# Reshaping a nanobody against a HEAT repeat protein

The target, a HEAT repeat domain-containing protein from Solimonas: MNSILTRLLLDVLRAASAETYLKAQDEALPLAARQYGELAAEAQDNPDPALRIEALELVALLGQADADNLLLACIHGDTESRVAEHAKALLYRLTVARNVMESGQMSEAGLAEHQARRRRRSAEARYRK

The starting nanobody: QVQLVESGGGSVQPGGSLRLSCVVSGYTFPLIAPGWFRQVPGKGLEWVSGIWYEDDTTYYADSVKGRFTISQDNAKNTVYLQMNSLKPEDTAMYYCAANFYDDELRRLKTYWGKGTQVTVSS

Co-folded model of the target and the binder:
């Protein structure tokens, strides 16, 4: 029925504040990395579009080699427009990060710090009225 | 061979406007998410704006939101950046970037123009 990864995604979805959202994502990331095939299945096949979105957020945070393909598949294949629109935003953010890295203008550590600040800002916006 | 040619840079006074253009040529697949970056000498590259090729969804850095407008003319393979209410801190070399899916790399590949200078000073 539910896997451990599915339960961790539910914790992310049900978070009540930016702090708990970020913490829930951090708790899910190690398992999502180890069970990436299951993460990809959650992003594409979970019946709840909100859970598909949270799975896609973890795909983007992990940034593994096939993230672009998975996001493109969701952009073109997902029946729920909000999921497809979210996948577009994630792919664009990965593309921006890749462009910055390839330019040589920011170190890997500097990019990681930049992405962490962006991530925190996005989480805060999620819970702002 | 993919080529990007920026134009429209120049010098203006604070509060002025400029329109940048980027003509993209030499590709066989659709663009994915073209956009604009800028760089002040001695500082890092800063993303400015982007647009999703298929449906015109636009994205802006917080520092330019409300002042800059990205658009595209798909028939002319051109991406535009309308820059209004320019400030001295907008002074930079502006680069167009375009992305295509690369079957060999199995990821998006980004190509860059050579840049166009924008200078805002009194």
């Amino acid at each position: 029925m539910n896997s451990i990864l599915t339960r961790l995604l539910l914790d992310v979805l049900r978070a009540a504040s930016a702090e708990t959202y970020l913490k829930a994502q951090d708790e899910a990331l190690p398992l999502a990395a180890r069970q990436y095939g299951e993460l990809a299945a959650e992003a594409q096949d979970n019946p709840d579009p909100a859970l598909r979105i949270e799975a896609l957020e973890l795909v983007a945070l992990l940034g593994q080699a096939d993230a672009d393909n998975l996001l493109l598949a969701c952009i073109h294949g997902d029946t729920e427009s909000r999921v497809a629109e979210h996948a577009k935003a994630l792919l664009y953010r990965l593309t921006v990060a890749r462009n910055v890295m390839e330019s040589g203008q920011m170190s890997e550590a500097g990019l990681a710090e930049h992405q962490a600040r962006r991530r925190r800002r996005s989480a805060e916006a999620r819970y702002r009225k | 061979q993919v080529q990007l040619v920026e134009s429209g840079g120049g010098s203006v006074q604070p509060g002025g406007s400029l329109r940048l253009s980027c003509v993209v040529s030499g590709y066989t697949f659709p663009l994915i998410a073209p956009g604009w970056f800028r760089q002040v000498p001695g500082k890092g590259l800063e993303w400015v704006s982007g647009i999703w090729y298929e449906d015109d969804t636009t994205y802006y850095a917080d520092s330019v939101k409300g002042r800059f407008t990205i658009s595209q003319d798909n028939a002319k393979n051109t991406v535009y950046l309308q820059m209004n209410s320019l400030k001295p801190e907008d002074t930079a070399m502006y680069y167009c970037a375009a992305n295509f899916y690369d079957d060999e790399l199995r990821r998006l590949k980004t190509y860059w123009g050579k840049g166009t200078q924008v200078t805002v000073s009194s």

The site is mostly helical, with target Tyr92 surrounded by binder residues and Gln105 in a nearby loop. The nanobody meets it with its framework and three binding loops, CDR1 to CDR3. Numbering runs sequentially along each chain, not by an antibody scheme.

All structures and binding effects here, however believable, are computed rather than measured. Each variant is built on and compared with the incumbent, the best design so far.

## 1. Gly35Tyr

True or false: Gly35Tyr is predicted to outperform the incumbent. False, it underperforms. Gly35 in CDR1 only grazes target Tyr92, and with tyrosine no reliable complex emerges. The ring may be awkward to accommodate.

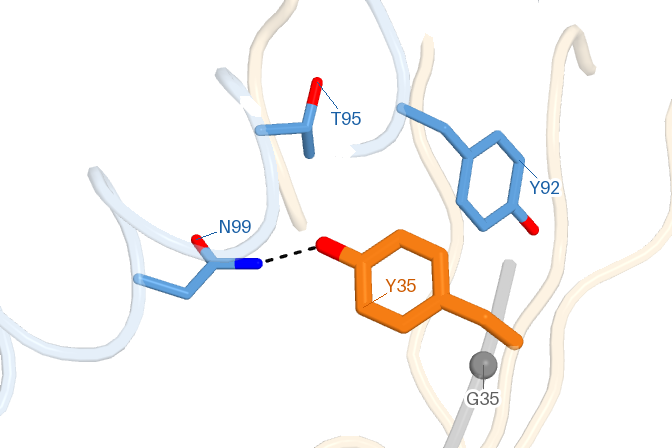
Gly35Tyr near target Tyr92, Thr95 and Asn99, with the old side chain gray, the new one orange and target residues blue. Throughout, dashed lines are the polar contacts of just the one model drawn; the text goes by what most predictions agree on, which may be fewer bonds.

## 2. Trp52Gly and Ala97Ile

What consequence do Trp52Gly and Ala97Ile have for predicted binding? It weakens, and the placement becomes uncertain. Trp52 in CDR2 rests against target Ile75, Lys88 and Leu91, a surface glycine cannot cover. Ala97 in CDR3 only brushes target Asn99, but either swap could be responsible.

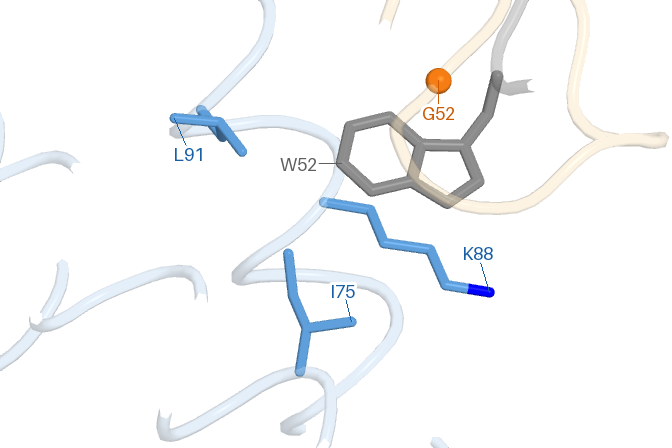
Trp52Gly beside target Ile75, Lys88 and Leu91.

## 3. Thr57Ser

How does Thr57Ser rate as a modification? Harmful, by the prediction. Thr57 in CDR2 lightly touches target Glu85 and Lys88, and the serine variant has no dependable fit. Such faint contacts do not explain why one methyl group matters.

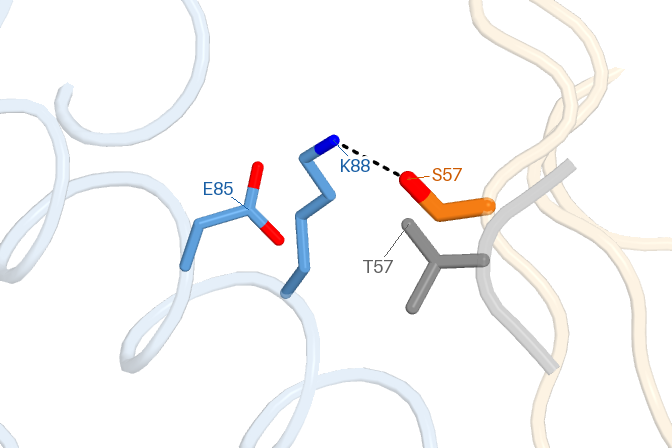
Thr57Ser near target Glu85 and Lys88.

## 4. Gly50Asp and Asp55Glu

Is pairing Gly50Asp with Asp55Glu neutral? No, it is predicted to be detrimental, leaving the docking unresolved. In CDR2, Gly50 hydrogen-bonds through its backbone to target Tyr92, while Asp55 forms a salt bridge with target Lys88 near the like-charged Glu85. Added bulk or a displaced charge could be the trouble.

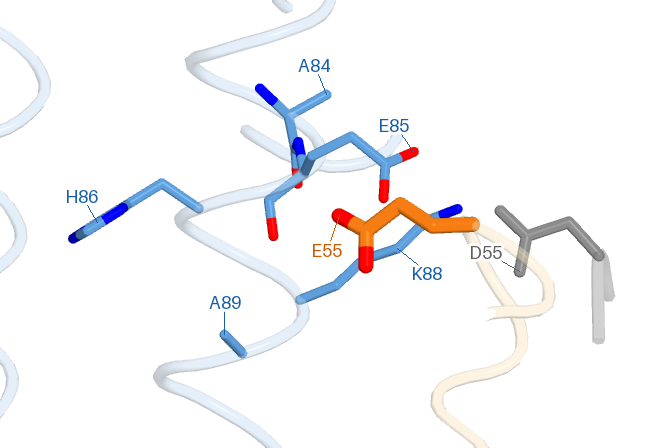
Asp55Glu laid onto the earlier design's pose, near target Glu85 and Lys88.

## 5. Arg106Phe and Leu108Ile

What happens when CDR3 carries Arg106Phe and Leu108Ile? Predicted binding improves, and this becomes the incumbent. Phe106 skims target Ala65 and Asn69, as arginine does, and also Asp68. Ile108 keeps leucine's backbone hydrogen bond to target Asp68 and its contact with Leu91. These similar contacts reveal neither the cause nor which swap helps.

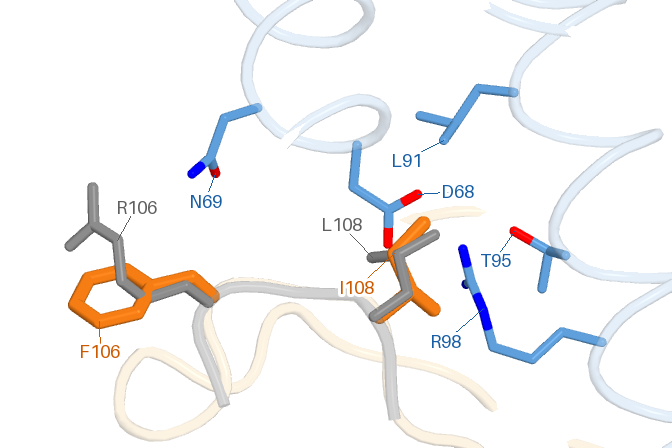
Leu108Ile and Arg106Phe with target Asp68, Asn69, Leu91, Thr95 and Arg98.

## 6. Thr57Asn and Asn99Leu

Assuming Thr57Asn and Asn99Leu are introduced, is binding predicted to drop? Yes, sharply, with no convincing arrangement left. Thr57 hydrogen-bonds to target Lys88 in the incumbent, and the binder's Asn99 in CDR3 grazes target Thr95. Disturbing the bond is one plausible cause, though the swaps cannot be separated.

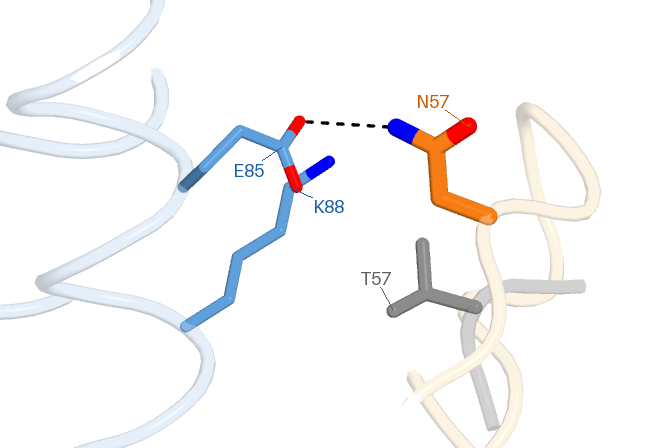
Thr57Asn near target Glu85 and Lys88.

## 7. Tyr59Trp

True or false: Tyr59Trp is predicted to beat the incumbent. True, by a wide margin, and it is kept. In CDR2, tyrosine lies against target Ala89 and Tyr92, whereas tryptophan lies against Lys88 and Tyr92. Its larger ring probably covers lysine's hydrocarbon stem better. Elsewhere, Phe106 gains a backbone hydrogen bond to target Asn69, and Ile108 settles against Asp68.

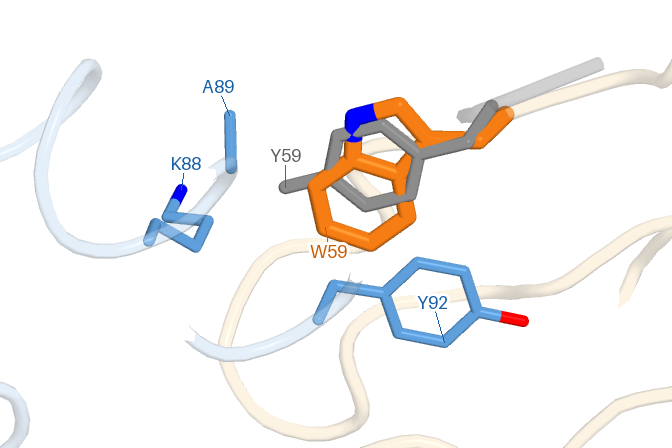
Tyr59Trp with target Lys88, Ala89 and Tyr92.

## 8. Gly35Tyr and Ile108Leu

What do Gly35Tyr and Ile108Leu do to predicted binding? They weaken it. Unlike glycine, Tyr35 presses on target Tyr92 and Val96. Leu108 adds target Leu72 but loses the backbone bond to Asp68. Binder Asn99 gains a hydrogen bond to target Thr95, while Ala33 loses its packing against target Tyr92 and Tyr101 its packing against Asn69. The new contacts seem to displace useful ones.

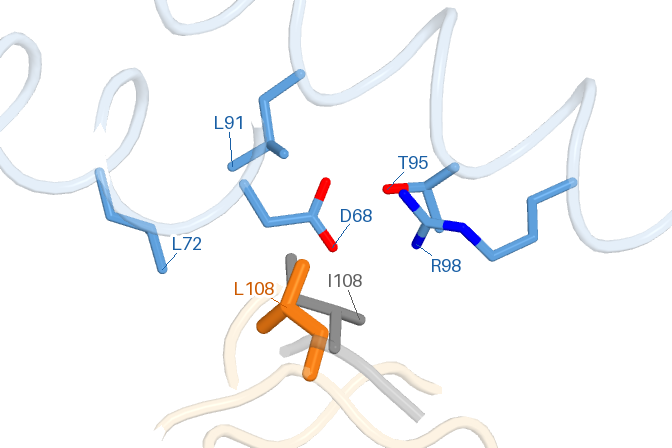
Ile108Leu among target Asp68, Leu72, Leu91, Thr95 and Arg98.

## 9. Trp52Tyr and Trp59Val

How do Trp52Tyr and Trp59Val rate together? Very harmful in the model, which finds no trustworthy complex. Trp52 covers target Ile75 and Lys88, and Trp59 covers Lys88 and Tyr92. Shrinking both probably strips away the nonpolar packing around that lysine.

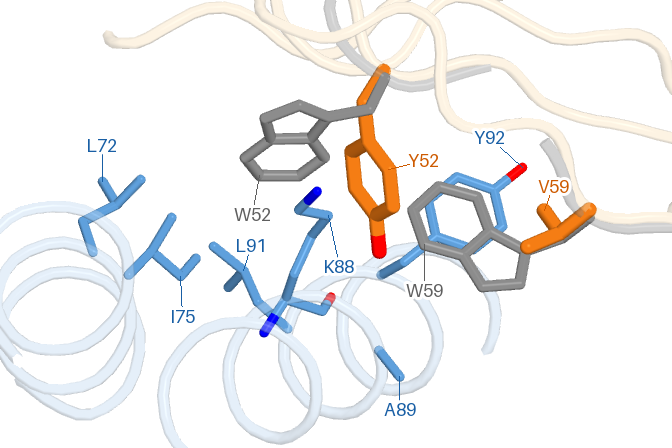
Trp52Tyr and Trp59Val laid onto the earlier design's pose, near target Ile75, Lys88 and Tyr92.

## 10. Glu54Arg and Tyr101Asn

Are Glu54Arg and Tyr101Asn neutral together? No, they are predicted to be strongly detrimental. Glu54 in CDR2 touches and hydrogen-bonds to target His76, while arginine finds no lasting partner. In CDR3, Asn101 retains tyrosine's hydrogen bond to target Asn69 but not its packing against Asn69 and Leu72. Both losses may count.

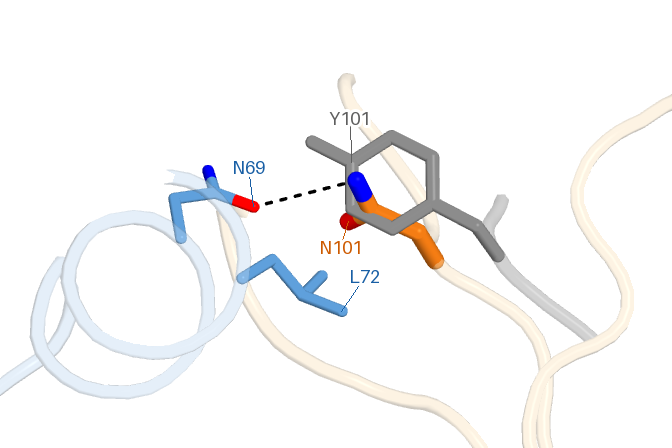
Tyr101Asn beside target Asn69 and Leu72.

## 11. Glu54Pro

What happens when the binder carries Glu54Pro? Predicted binding deteriorates greatly. The hydrogen bond and packing with target His76 vanish, as they do with arginine. This suggests that the histidine favors an acidic partner, although proline may also distort the loop.

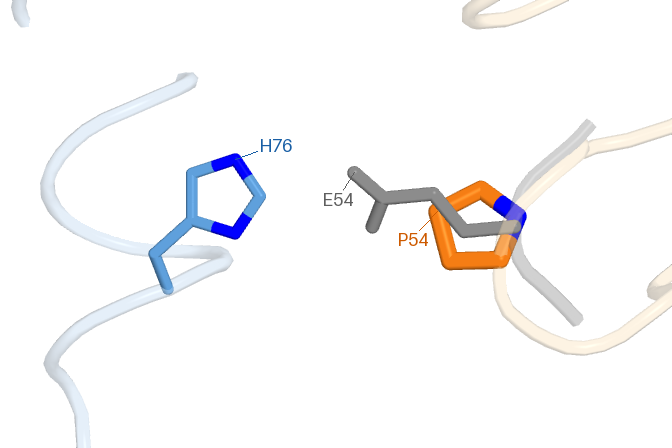
Glu54Pro near target His76.

## 12. Gly50Trp and Ile108Gln

With Gly50Trp and Ile108Gln, is binding predicted to drop? Yes, steeply, and no clear docking survives. Tryptophan may crowd the spot where Gly50's backbone bonds to target Tyr92. Polar glutamine may also suit target Leu91 less well than isoleucine does.

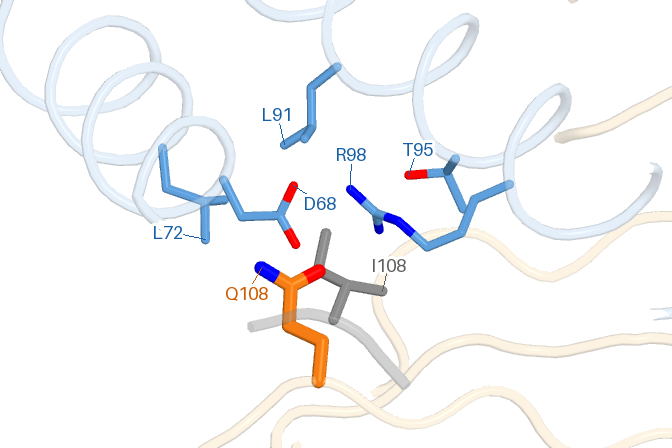
Ile108Gln laid onto the earlier design's pose, near target Asp68, Leu72 and Leu91.

## 13. Pro30Arg and Pro34Ala

True or false: Pro30Arg with Pro34Ala is predicted to outperform the incumbent. True, and both are carried forward. Neither CDR1 proline holds a steady target contact, whereas Arg30 brushes target His76 and Ala34 brushes Tyr92. Binder Asn99 also gains packing against target Thr95. Removing rigid prolines may let the loop settle, but neither swap can be credited alone.

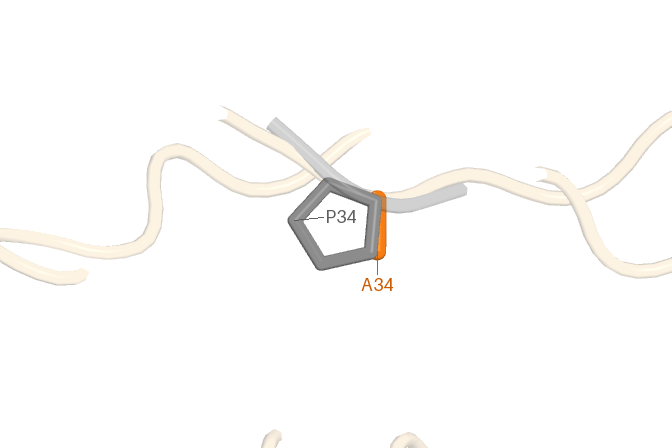
Pro34Ala, with no target residue close enough to be drawn.

## 14. Trp52Tyr and Ile108Leu

What follows for predicted binding from Trp52Tyr and Ile108Leu? It weakens. Tyr52 keeps target Ile75 and Lys88 but misses Leu72, which tryptophan reaches, and Glu54 loses its packing against target His76. Leu108 reproduces isoleucine's contacts, so the smaller ring is the likelier, though unproven, cause.

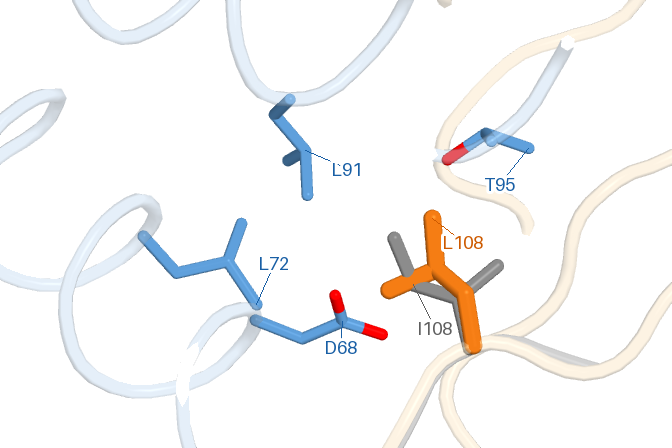
Ile108Leu with target Asp68, Leu72, Leu91 and Thr95.

## 15. Thr110Trp

How does Thr110Trp rate? Harmful, according to the model. This CDR3 swap trades a hydrogen bond to target Asn99 for one to the Thr95 backbone, and spreads across Tyr92, Thr95 and Asn99. Ala34 and Ile108 gain contacts too. However, packing is lost between binder Phe37 and target Asn99, binder Glu54 and target His76, and binder Asn99 and target Thr95. The bulk apparently unsettles the wider fit.

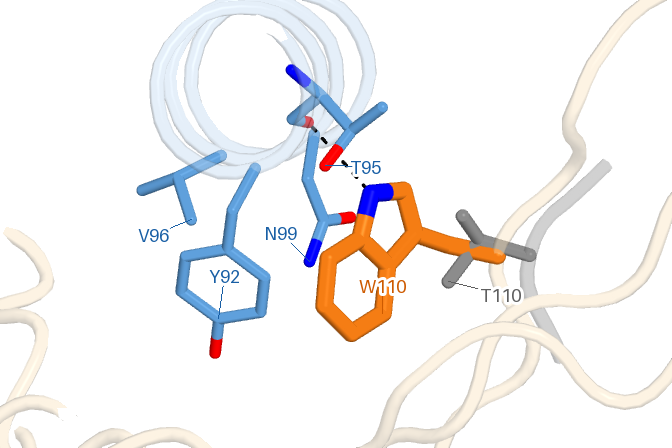
Thr110Trp with target Tyr92, Thr95, Val96 and Asn99.

## 16. Gly50Ile and Ile108Thr

Is combining Gly50Ile with Ile108Thr neutral? No, the predicted harm is large, and the binder has no assured placement. Gly50 now just grazes target Tyr92 but may still lack room for a side chain. Threonine offers target Leu91 less nonpolar surface than Ile108 does. Either could matter.

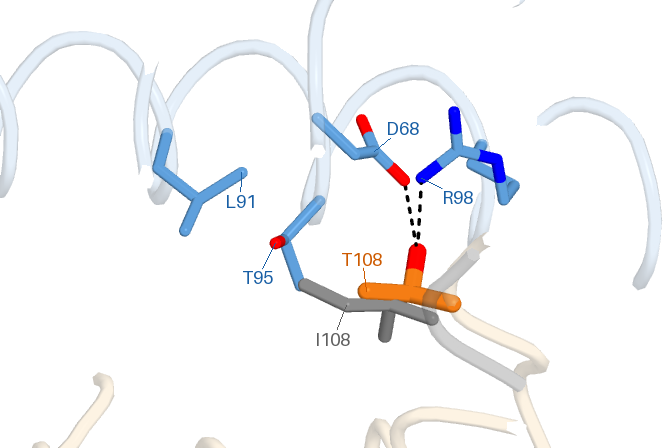
Ile108Thr near target Asp68, Leu91, Thr95 and Arg98.

## 17. Asp55Leu

What happens when the binder carries Asp55Leu? Predicted binding deteriorates severely, without a credible complex. Leucine removes the like-charge pairing with target Glu85, but also the salt bridge to Lys88. The bridge appears to be worth more than the repulsion costs.

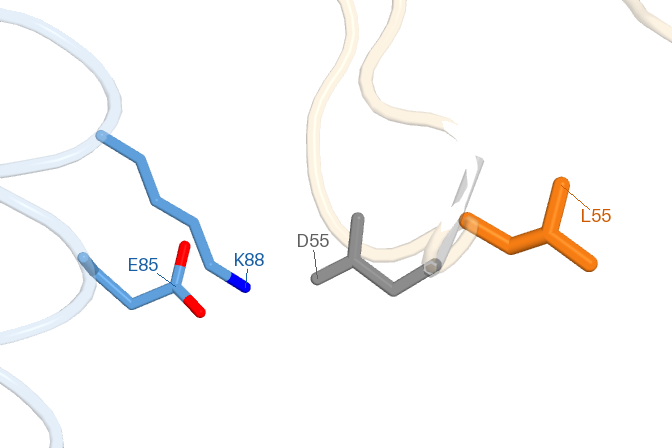
Asp55Leu near target Glu85 and Lys88.

## 18. Gly50Pro and Tyr101Arg

Given Gly50Pro and Tyr101Arg, is binding predicted to drop? Yes, heavily, and the geometry is left in doubt. Proline constrains the backbone beside target Tyr92, while arginine replaces a ring that hydrogen-bonds to target Asn69 and rests on Leu72. Their separate effects are unknown.

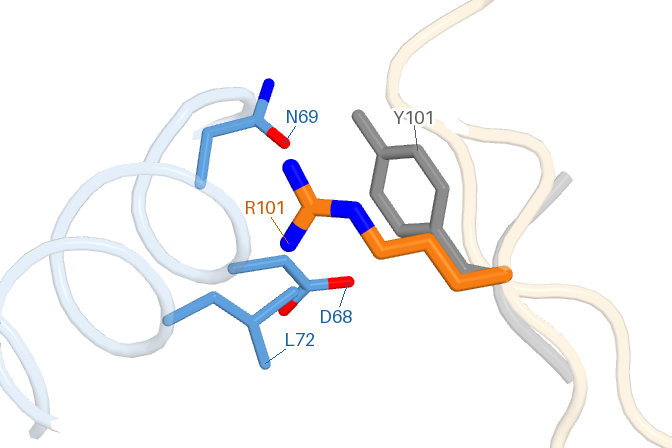
Tyr101Arg laid onto the earlier design's pose, near target Asp68, Asn69 and Leu72.

## What does this target want from a binder?

The best design is variant 13, carrying Pro30Arg, Pro34Ala, Tyr59Trp, Arg106Phe and Leu108Ile. It has a confidently modelled interface and is predicted to bind far better than the start.

Its sequence: QVQLVESGGGSVQPGGSLRLSCVVSGYTFRLIAAGWFRQVPGKGLEWVSGIWYEDDTTWYADSVKGRFTISQDNAKNTVYLQMNSLKPEDTAMYYCAANFYDDELFRIKTYWGKGTQVTVSS

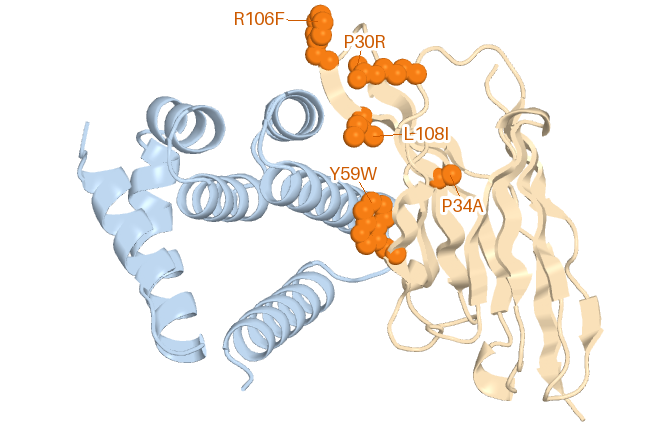
The final complex, with the target pale blue, the binder pale orange and side chains that differ from the start as orange spheres.

The predictions favor large aromatics at binder positions 52 and 59, covering the target from Leu72 and Ile75 across to Lys88 and Tyr92. Around them they favor specific polar partners: Asp55 and Thr57 for target Lys88, and Glu54 for target His76.

In CDR3, they favor Tyr101 against target Asn69 and Leu72, nonpolar Ile108 against Leu91, and compact Thr110 bonded to target Asn99. The backbones of Phe106 and Ile108 hold target Asn69 and Asp68. Framework residues Phe37, Gln39, Leu45, Trp47 and Trp112, never varied here, meet target Tyr92, Val96, Asn99 and Gln105.

The predictions argue against bulk at binder positions 35 and 110, shrinking the aromatics, or removing the acids at 54 and 55. Gly50 also seems best left alone, though it is only ever swapped alongside another residue. Added contacts are no guarantee of better predicted binding when existing ones are lost.